Scientist: How does a binder cover a largely helical surface where greasy side chains lie among acidic and polar ones? The target is the chloroplastic ATP synthase subunit delta of Gracilaria tenuistipitata var. liui, and its partner is a 64-residue minibinder.

The target sequence is: MSSQGFMSKIALPYAEALVESASSASALDQINQDLSLISEILNQSQELKTFFYNPLITTEIKKNVVSSLFTNQVHSLVIRFLLVLIDRRRIALLDVIISKYLELVYQLQSTVIAEVLTPVLLTDVQQSALINKIKDMTNSKTVKLVITIKPMLIAGFIIKIGSKTIDTSLYGRLKHISAYLNAVS

The starting binder is: PSPRERRRARLELLARLFARLVRILRNLIRDGIVKNEGLKRISREFIRASQRLVAKYEREIAAL

Backbone model:
Amino acid sequence: MSSQGFMSKIALPYAEALVESASSASALDQINQDLSLISEILNQSQELKTFFYNPLITTEIKKNVVSSLFTNQVHSLVIRFLLVLIDRRRIALLDVIISKYLELVYQLQSTVIAEVLTPVLLTDVQQSALINKIKDMTNSKTVKLVITIKPMLIAGFIIKIGSKTIDTSLYGRLKHISAYLNAVS
Amino acid sequence: PSPRERRRARLELLARLFARLVRILRNLIRDGIVKNEGLKRISREFIRASQRLVAKYEREIAAL
């Protein structure tokens, strides 16, 4: 088992908590920028990593450095989050936590492509409602519909997102009934 | 803003943050908060590395 996999498992709750706090404060993008800055600083300075990872340096000193360095430079939630990591002696997970946060925010903002098979043309209102429903289902920011007309569906529609298929069509229901009857015969 | 302007702003921010870090570390040593001689040496090496980064960023800004 990779230690990377175990660190990601431990880091995930911290990243999720930060996403929730940032979302509640309507600051996801600002905190995304702030965490990217912190990650860049850590990657530019091995001395900063050594400083924070050295157990002989007290939490008081580490917190002093974080507060003094980042006051008025990043969102207060970010400062508080870093102070919590220092108190919990989890600051060494910071790189993994930042990576997980960015991944979670990217998934929230990514485009989802949904193939929609429908027996008739969808109105603009119907397309908007479908987009919103798919956004809720996939927790995505944008949805691109690819609509194909399939009159043989009779009624309802089929939605394909990746490997997932949602079939509410009358044709699909009749096909299941037919398959059942053939298997009984 | 243009890509060049964004890069300049980013480099200026990084230079400012590492310059601030130099000041913080000097104050920790001066004020006796960092007392251990080994930690003072590590902090001074960190100060020197941070100063080199500030100079690097200032050169990159001038090249824009």

Colleague: It has to bury nonpolar surface without stranding polar groups away from water or a partner. All the structures and binding effects we discuss are inferred by computation, not observed.

Scientist: What does Leu21Ile do in the binder's first helix?

Colleague: It is predicted to be deleterious. Leu21 only grazes target Val65 and Leu69, yet the mutant has no reliable binding pose. Isoleucine branches next to the backbone, which may suit the helix less. The starting design remains the baseline until a mutation improves on it.

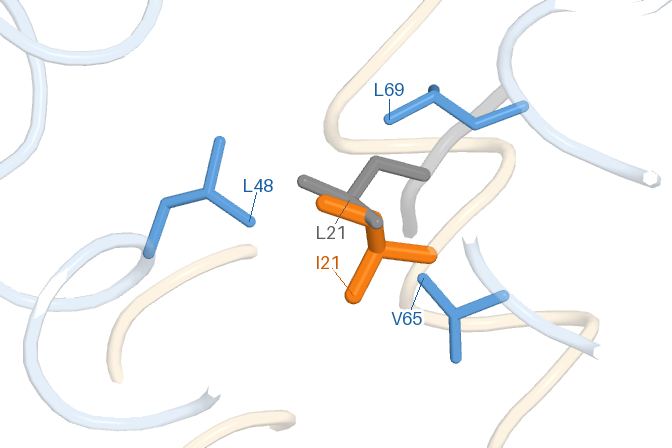
Leu21Ile, with the old side chain gray, the new one orange, and target Leu48, Val65 and Leu69 blue. The close-ups each come from a single predicted structure, whose polar contacts are dashed; a bond that most other predictions lack is treated as absent in the text.

Scientist: And Leu28Glu, further along that helix?

Colleague: That design is expected to be a weaker binder. Leu28 lightly touches target Ile61, Asn64 and Val65. Glutamate's contacts are uncertain, but a charge probably sits poorly beside this mostly nonpolar patch.

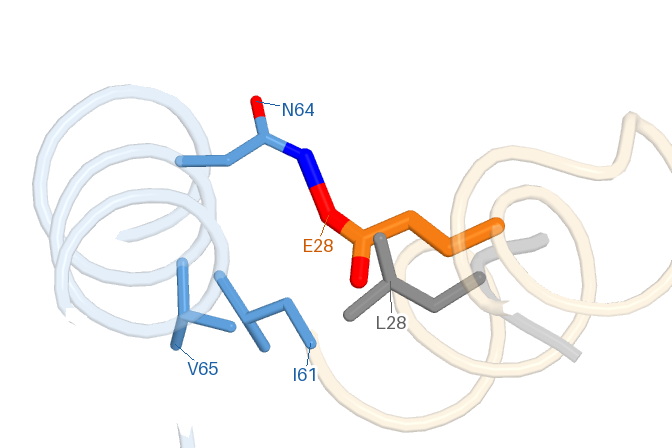
Leu28Glu beside target Ile61, Asn64 and Val65.

Scientist: What about Arg10Val, early in the helix?

Colleague: It is computed to be unfavorable. Arg10 lies against target Leu37 and forms a salt bridge with Glu40. The mutant has no clear placement, and a short, uncharged valine cannot supply that ion pair.

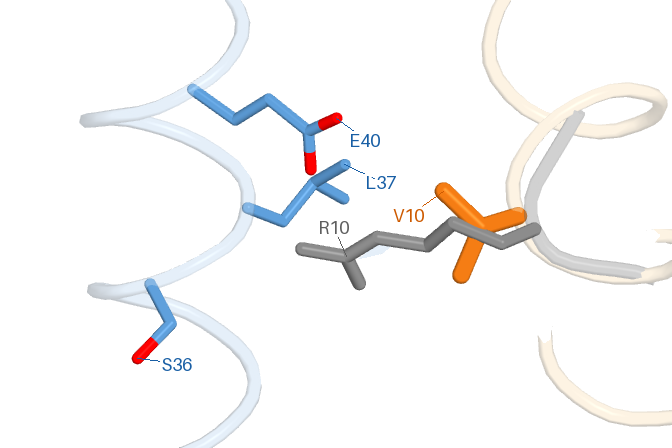
Arg10Val overlaid on the baseline pose, with target Ser36, Leu37 and Glu40.

Scientist: How does Leu14Trp fare, one turn along?

Colleague: A weaker binder is expected. Leu14 rests against target Glu40. The bulky indole may not fit there, though no dependable pose confirms a clash.

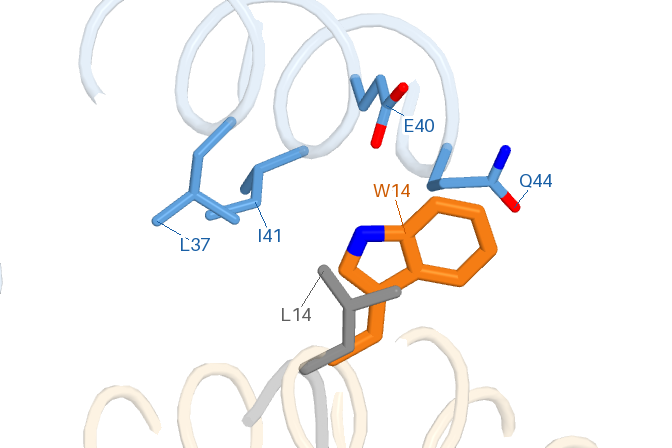
Leu14Trp with target Leu37, Glu40, Ile41 and Gln44.

Scientist: And Arg20Gln, also in the first helix?

Colleague: The mutation is predicted to be deleterious. Arg20 hydrogen-bonds to the target backbone at Leu69 and Thr71 while leaning on Leu69. Glutamine's contacts are unresolved; it can donate hydrogen bonds, but may lack the reach.

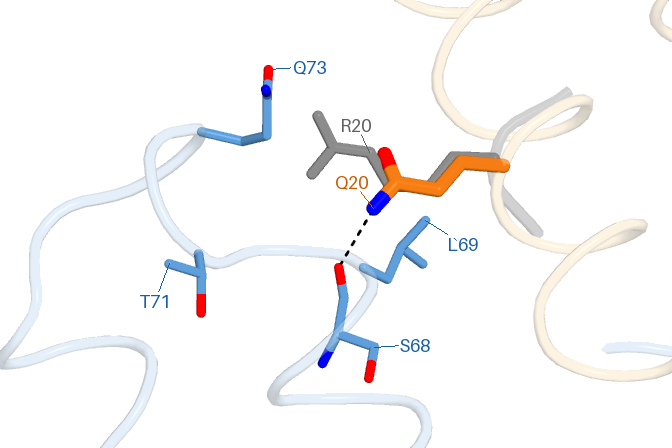
Arg20Gln with target Ser68, Leu69, Thr71 and Gln73.

Scientist: What happens nearby with Phe18Val?

Colleague: That is computed to be unfavorable. The Phe18 ring covers target Ile41 and Ser45. The mutant finds no convincing pose, perhaps because valine is too small to span the gap.

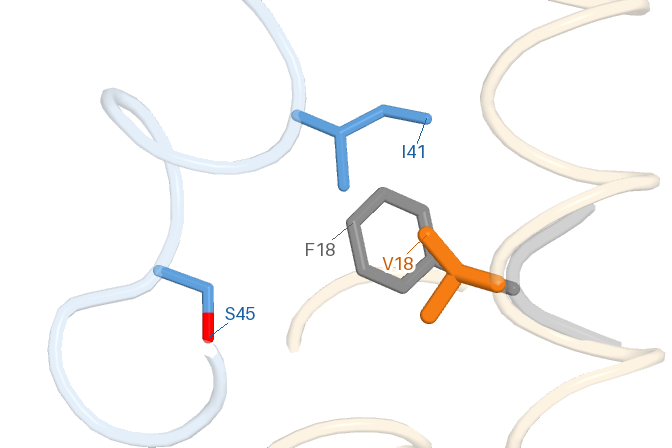
Phe18Val beside target Ile41 and Ser45.

Scientist: What does Arg20Tyr do?

Colleague: It is predicted to be strongly deleterious. Arginine's hydrogen bonds to the target backbone have no identifiable replacement, and a rigid ring probably cannot reproduce them. Together with glutamine, this suggests a preference for a long, flexible, positively charged donor.

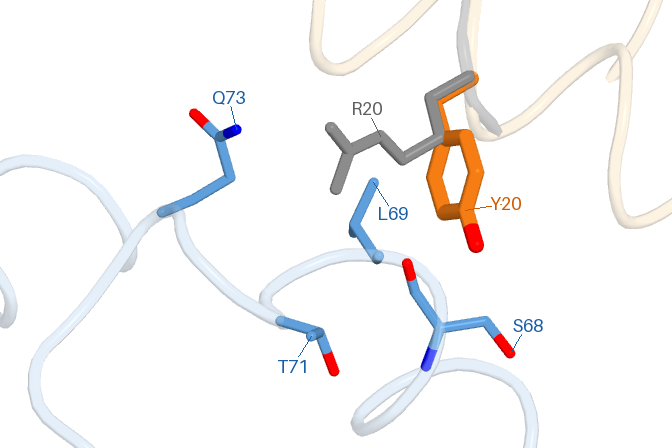
Arg20Tyr overlaid on the baseline pose, with target Ser68, Leu69, Thr71 and Gln73.

Scientist: And Leu17Phe, midway along the first helix?

Colleague: This design is expected to bind more weakly. Leu17 nestles among target Leu37, Leu69 and Gln73. Phenylalanine is also hydrophobic but yields no trustworthy pose, so shape seems to matter.

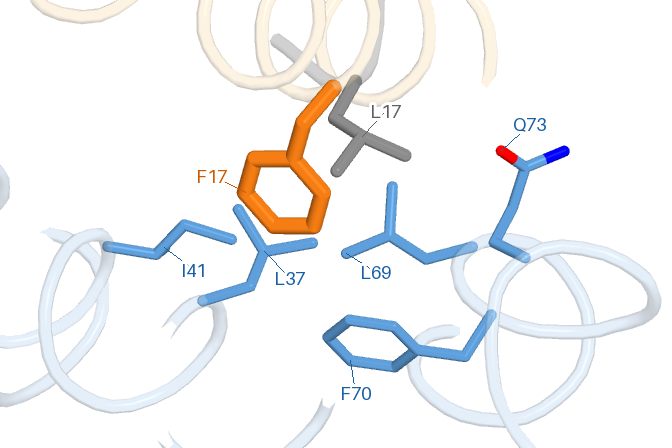
Leu17Phe with target Leu37, Ile41, Leu69, Phe70 and Gln73.

Scientist: What about Arg16Asn, next door?

Colleague: It is computed to be unfavorable. Arg16 merely brushes target Gln73, and the mutant's placement is uncertain, so contacts explain little.

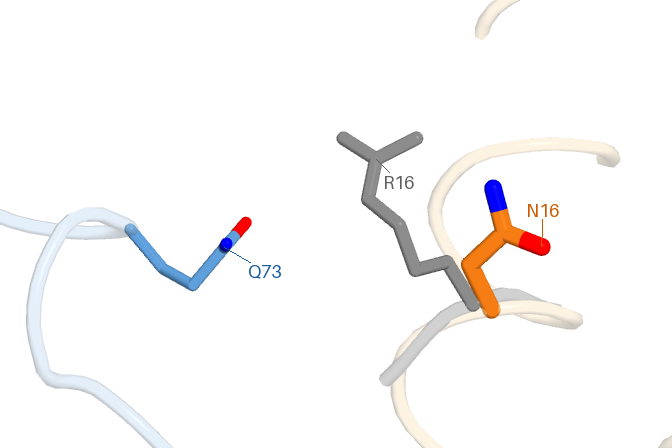
Arg16Asn near target Gln73.

Scientist: In the binder's second helix, what does Leu53Arg do?

Colleague: It is predicted to be deleterious. Leu53 makes only glancing contact with target Gln44 and Ser45, and arginine cannot be placed reliably. The cause is unclear.

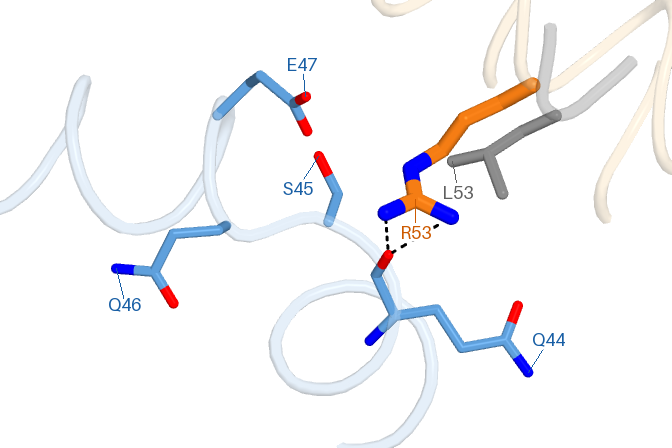
Leu53Arg with target Gln44, Ser45, Gln46 and Glu47.

Scientist: Back in the first helix, how about Arg16Thr?

Colleague: The expectation is a weaker binder. No clear pose emerges, which arginine's faint contact with target Gln73 hardly explains. Threonine and asparagine both form helices less readily than arginine, so the cost may lie within the binder.

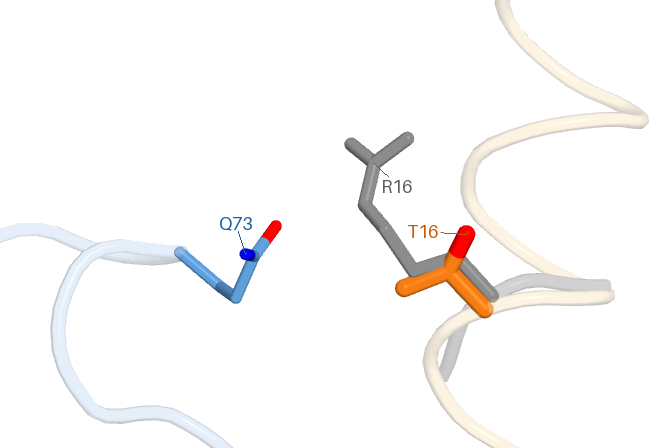
Arg16Thr near target Gln73.

Scientist: And Leu17Asp?

Colleague: That is computed to be highly unfavorable. The design has no settled pose. Occupying leucine's place between target Leu37 and Leu69 would bury a charge, plausibly a greater penalty than phenylalanine's extra bulk.

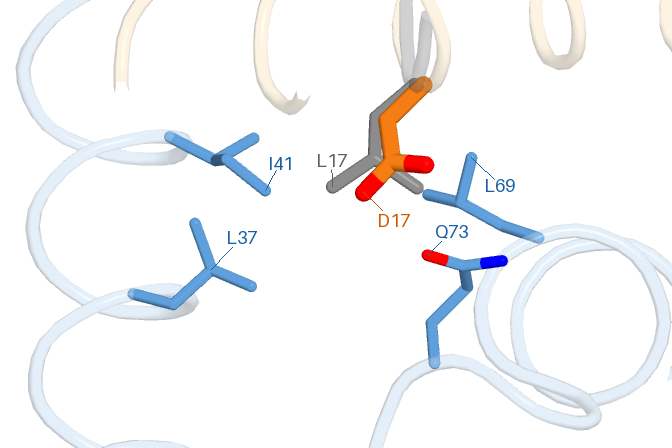
Leu17Asp overlaid on the baseline pose, with target Leu37, Ile41, Leu69 and Gln73.

Scientist: How does Leu14Arg fare?

Colleague: It is predicted to be deleterious. Since Leu14 touches target Glu40, a salt bridge might seem likely, but no credible pose supports one. As with tryptophan, a larger side chain may spoil leucine's compact fit.

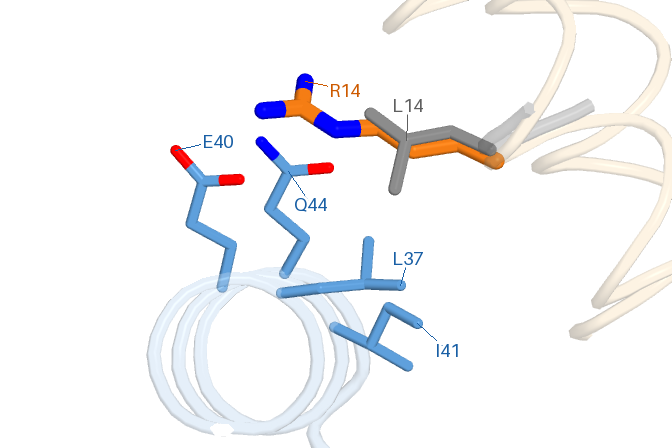
Leu14Arg with target Leu37, Glu40, Ile41 and Gln44.

Scientist: What about Gly38Lys, early in the second helix?

Colleague: The design is expected to be a weaker binder. Gly38 has no persistent target contact, and the mutant's pose is uncertain, so the interface offers no explanation.

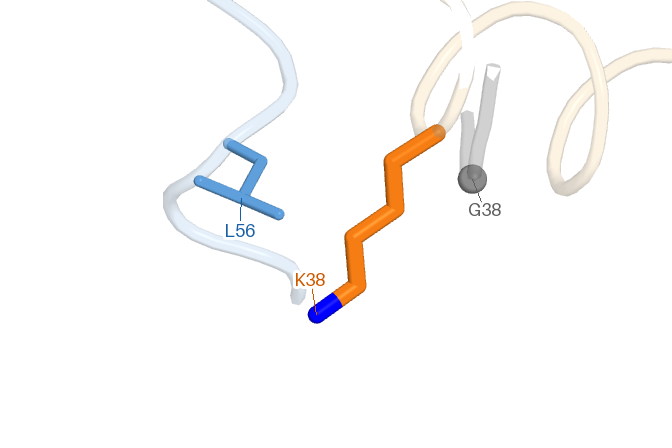
Gly38Lys near target Leu56.

Scientist: And Ile24Leu, in the first helix?

Colleague: The swap is computed to be unfavorable. Ile24 sits against target Val65, Ser68 and Leu69. Leucine is the same size yet gives no reliable pose, suggesting that the position of the branch matters.

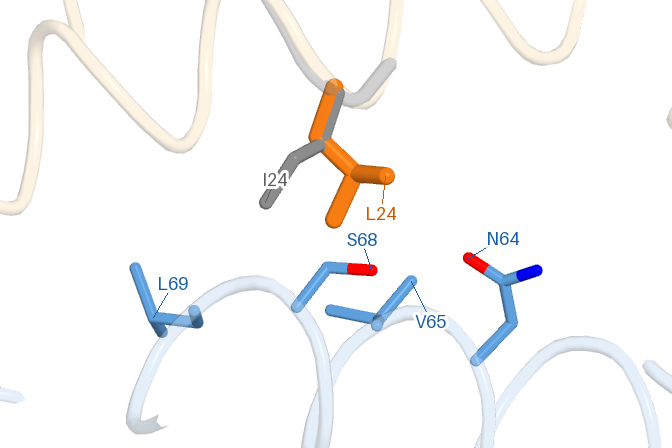
Ile24Leu overlaid on the baseline pose, with target Asn64, Val65, Ser68 and Leu69.

Scientist: What does Asn36Met do, in the loop between the helices?

Colleague: It is predicted to be strongly beneficial, and this design becomes the baseline. Neither side chain holds a steady target contact here, although binder Leu53 now packs against target Ser45. That scarcely accounts for so large a gain; methionine may favor a loop shape that positions the helices better.

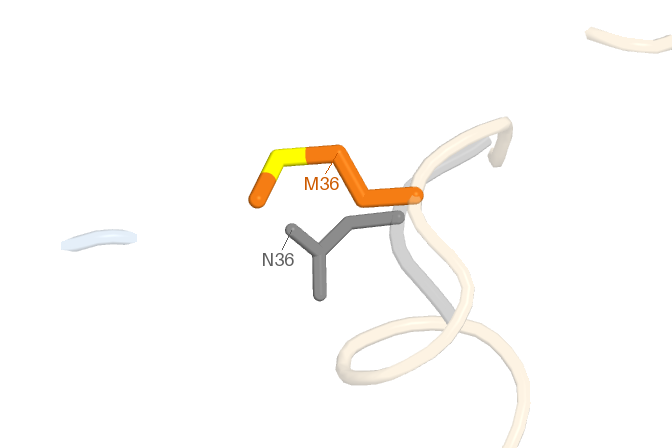
Asn36Met, with no target residue close enough to draw.

Scientist: With Met36 in place, what about Ile24Arg?

Colleague: That design is expected to be a much weaker binder than the new baseline. Isoleucine's packing against target Val65, Ser68 and Leu69 gives way to an uncertain pose. Where leucine changes only shape, arginine also brings charge to a largely nonpolar patch, probably a worse mismatch. Ile24 stays.

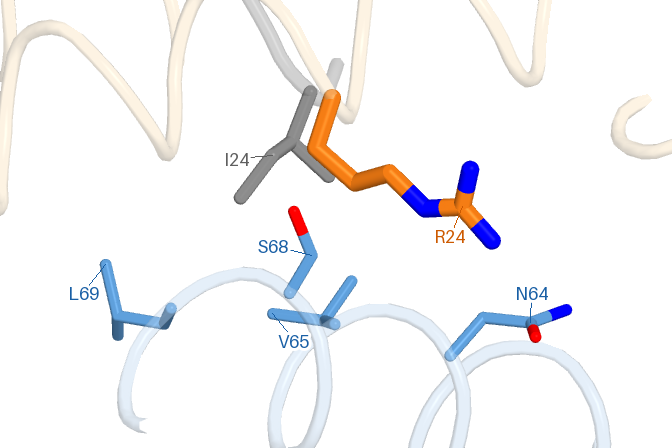
Ile24Arg with target Asn64, Val65, Ser68 and Leu69.

Scientist: And Leu39Gln, in the second helix?

Colleague: It is computed to be favorable and is carried forward. In the baseline, Leu39 just skims target Ile57. Glutamine lies against target Leu56 and Ile57 and hydrogen-bonds to the Leu56 backbone, which leucine's side chain cannot do. That bond may anchor the binder to this target loop. Elsewhere, binder Leu21, Leu25 and Leu28 gain packing against target Leu69, Phe51 and Asn64, respectively, while binder Leu53 loses its packing with target Ser45.

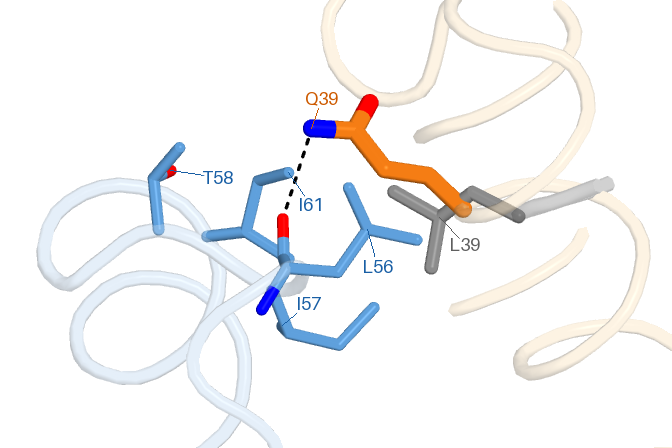
Leu39Gln with target Leu56, Ile57, Thr58 and Ile61.

Scientist: Which design ranks highest overall?

Colleague: The one carrying Asn36Met and Leu39Gln. It is expected to be a much stronger binder than the start, and its interface is confidently modelled, with binder Met36 now resting on target Leu56.

Its sequence is: PSPRERRRARLELLARLFARLVRILRNLIRDGIVKMEGQKRISREFIRASQRLVAKYEREIAAL

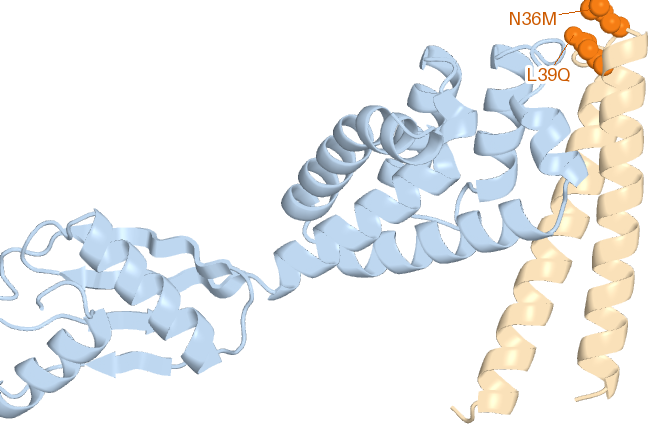
The final complex, with the target pale blue, the binder pale orange, and the Asn36Met and Leu39Gln side chains as orange spheres.

Scientist: So what does this target want from a binder?

Colleague: The predictions favor a closely fitted hydrophobic face. On the binder's first helix, Leu13, Leu17, Leu21 and Ile24 together cover target Leu37, Val65 and Leu69, while Leu14 meets target Glu40 and aromatic Phe18 meets target Ile41. Binder Leu25, Ile42 and Phe46 gather around target Phe51.

Polar contacts complement that face. Binder Arg10 and Arg52 pair with target Glu40 and Glu47, respectively, and binder Tyr57 hydrogen-bonds to target Gln44, though no mutation tests positions 52 or 57. The target's accessible backbone is served by arginine at binder position 20 and glutamine at 39. In the binder's loop, methionine is preferred to asparagine at 36.

The predictions disfavor charge at binder positions 14, 17, 24, 28 and 53, extra bulk at 14, 17 and 38, a small side chain at 18, and the tested replacements for the arginines at 10, 16 and 20. Even exchanging leucine and isoleucine at 21 or 24 is computed to be unfavorable, so the favored side chains match the target in shape as well as chemistry.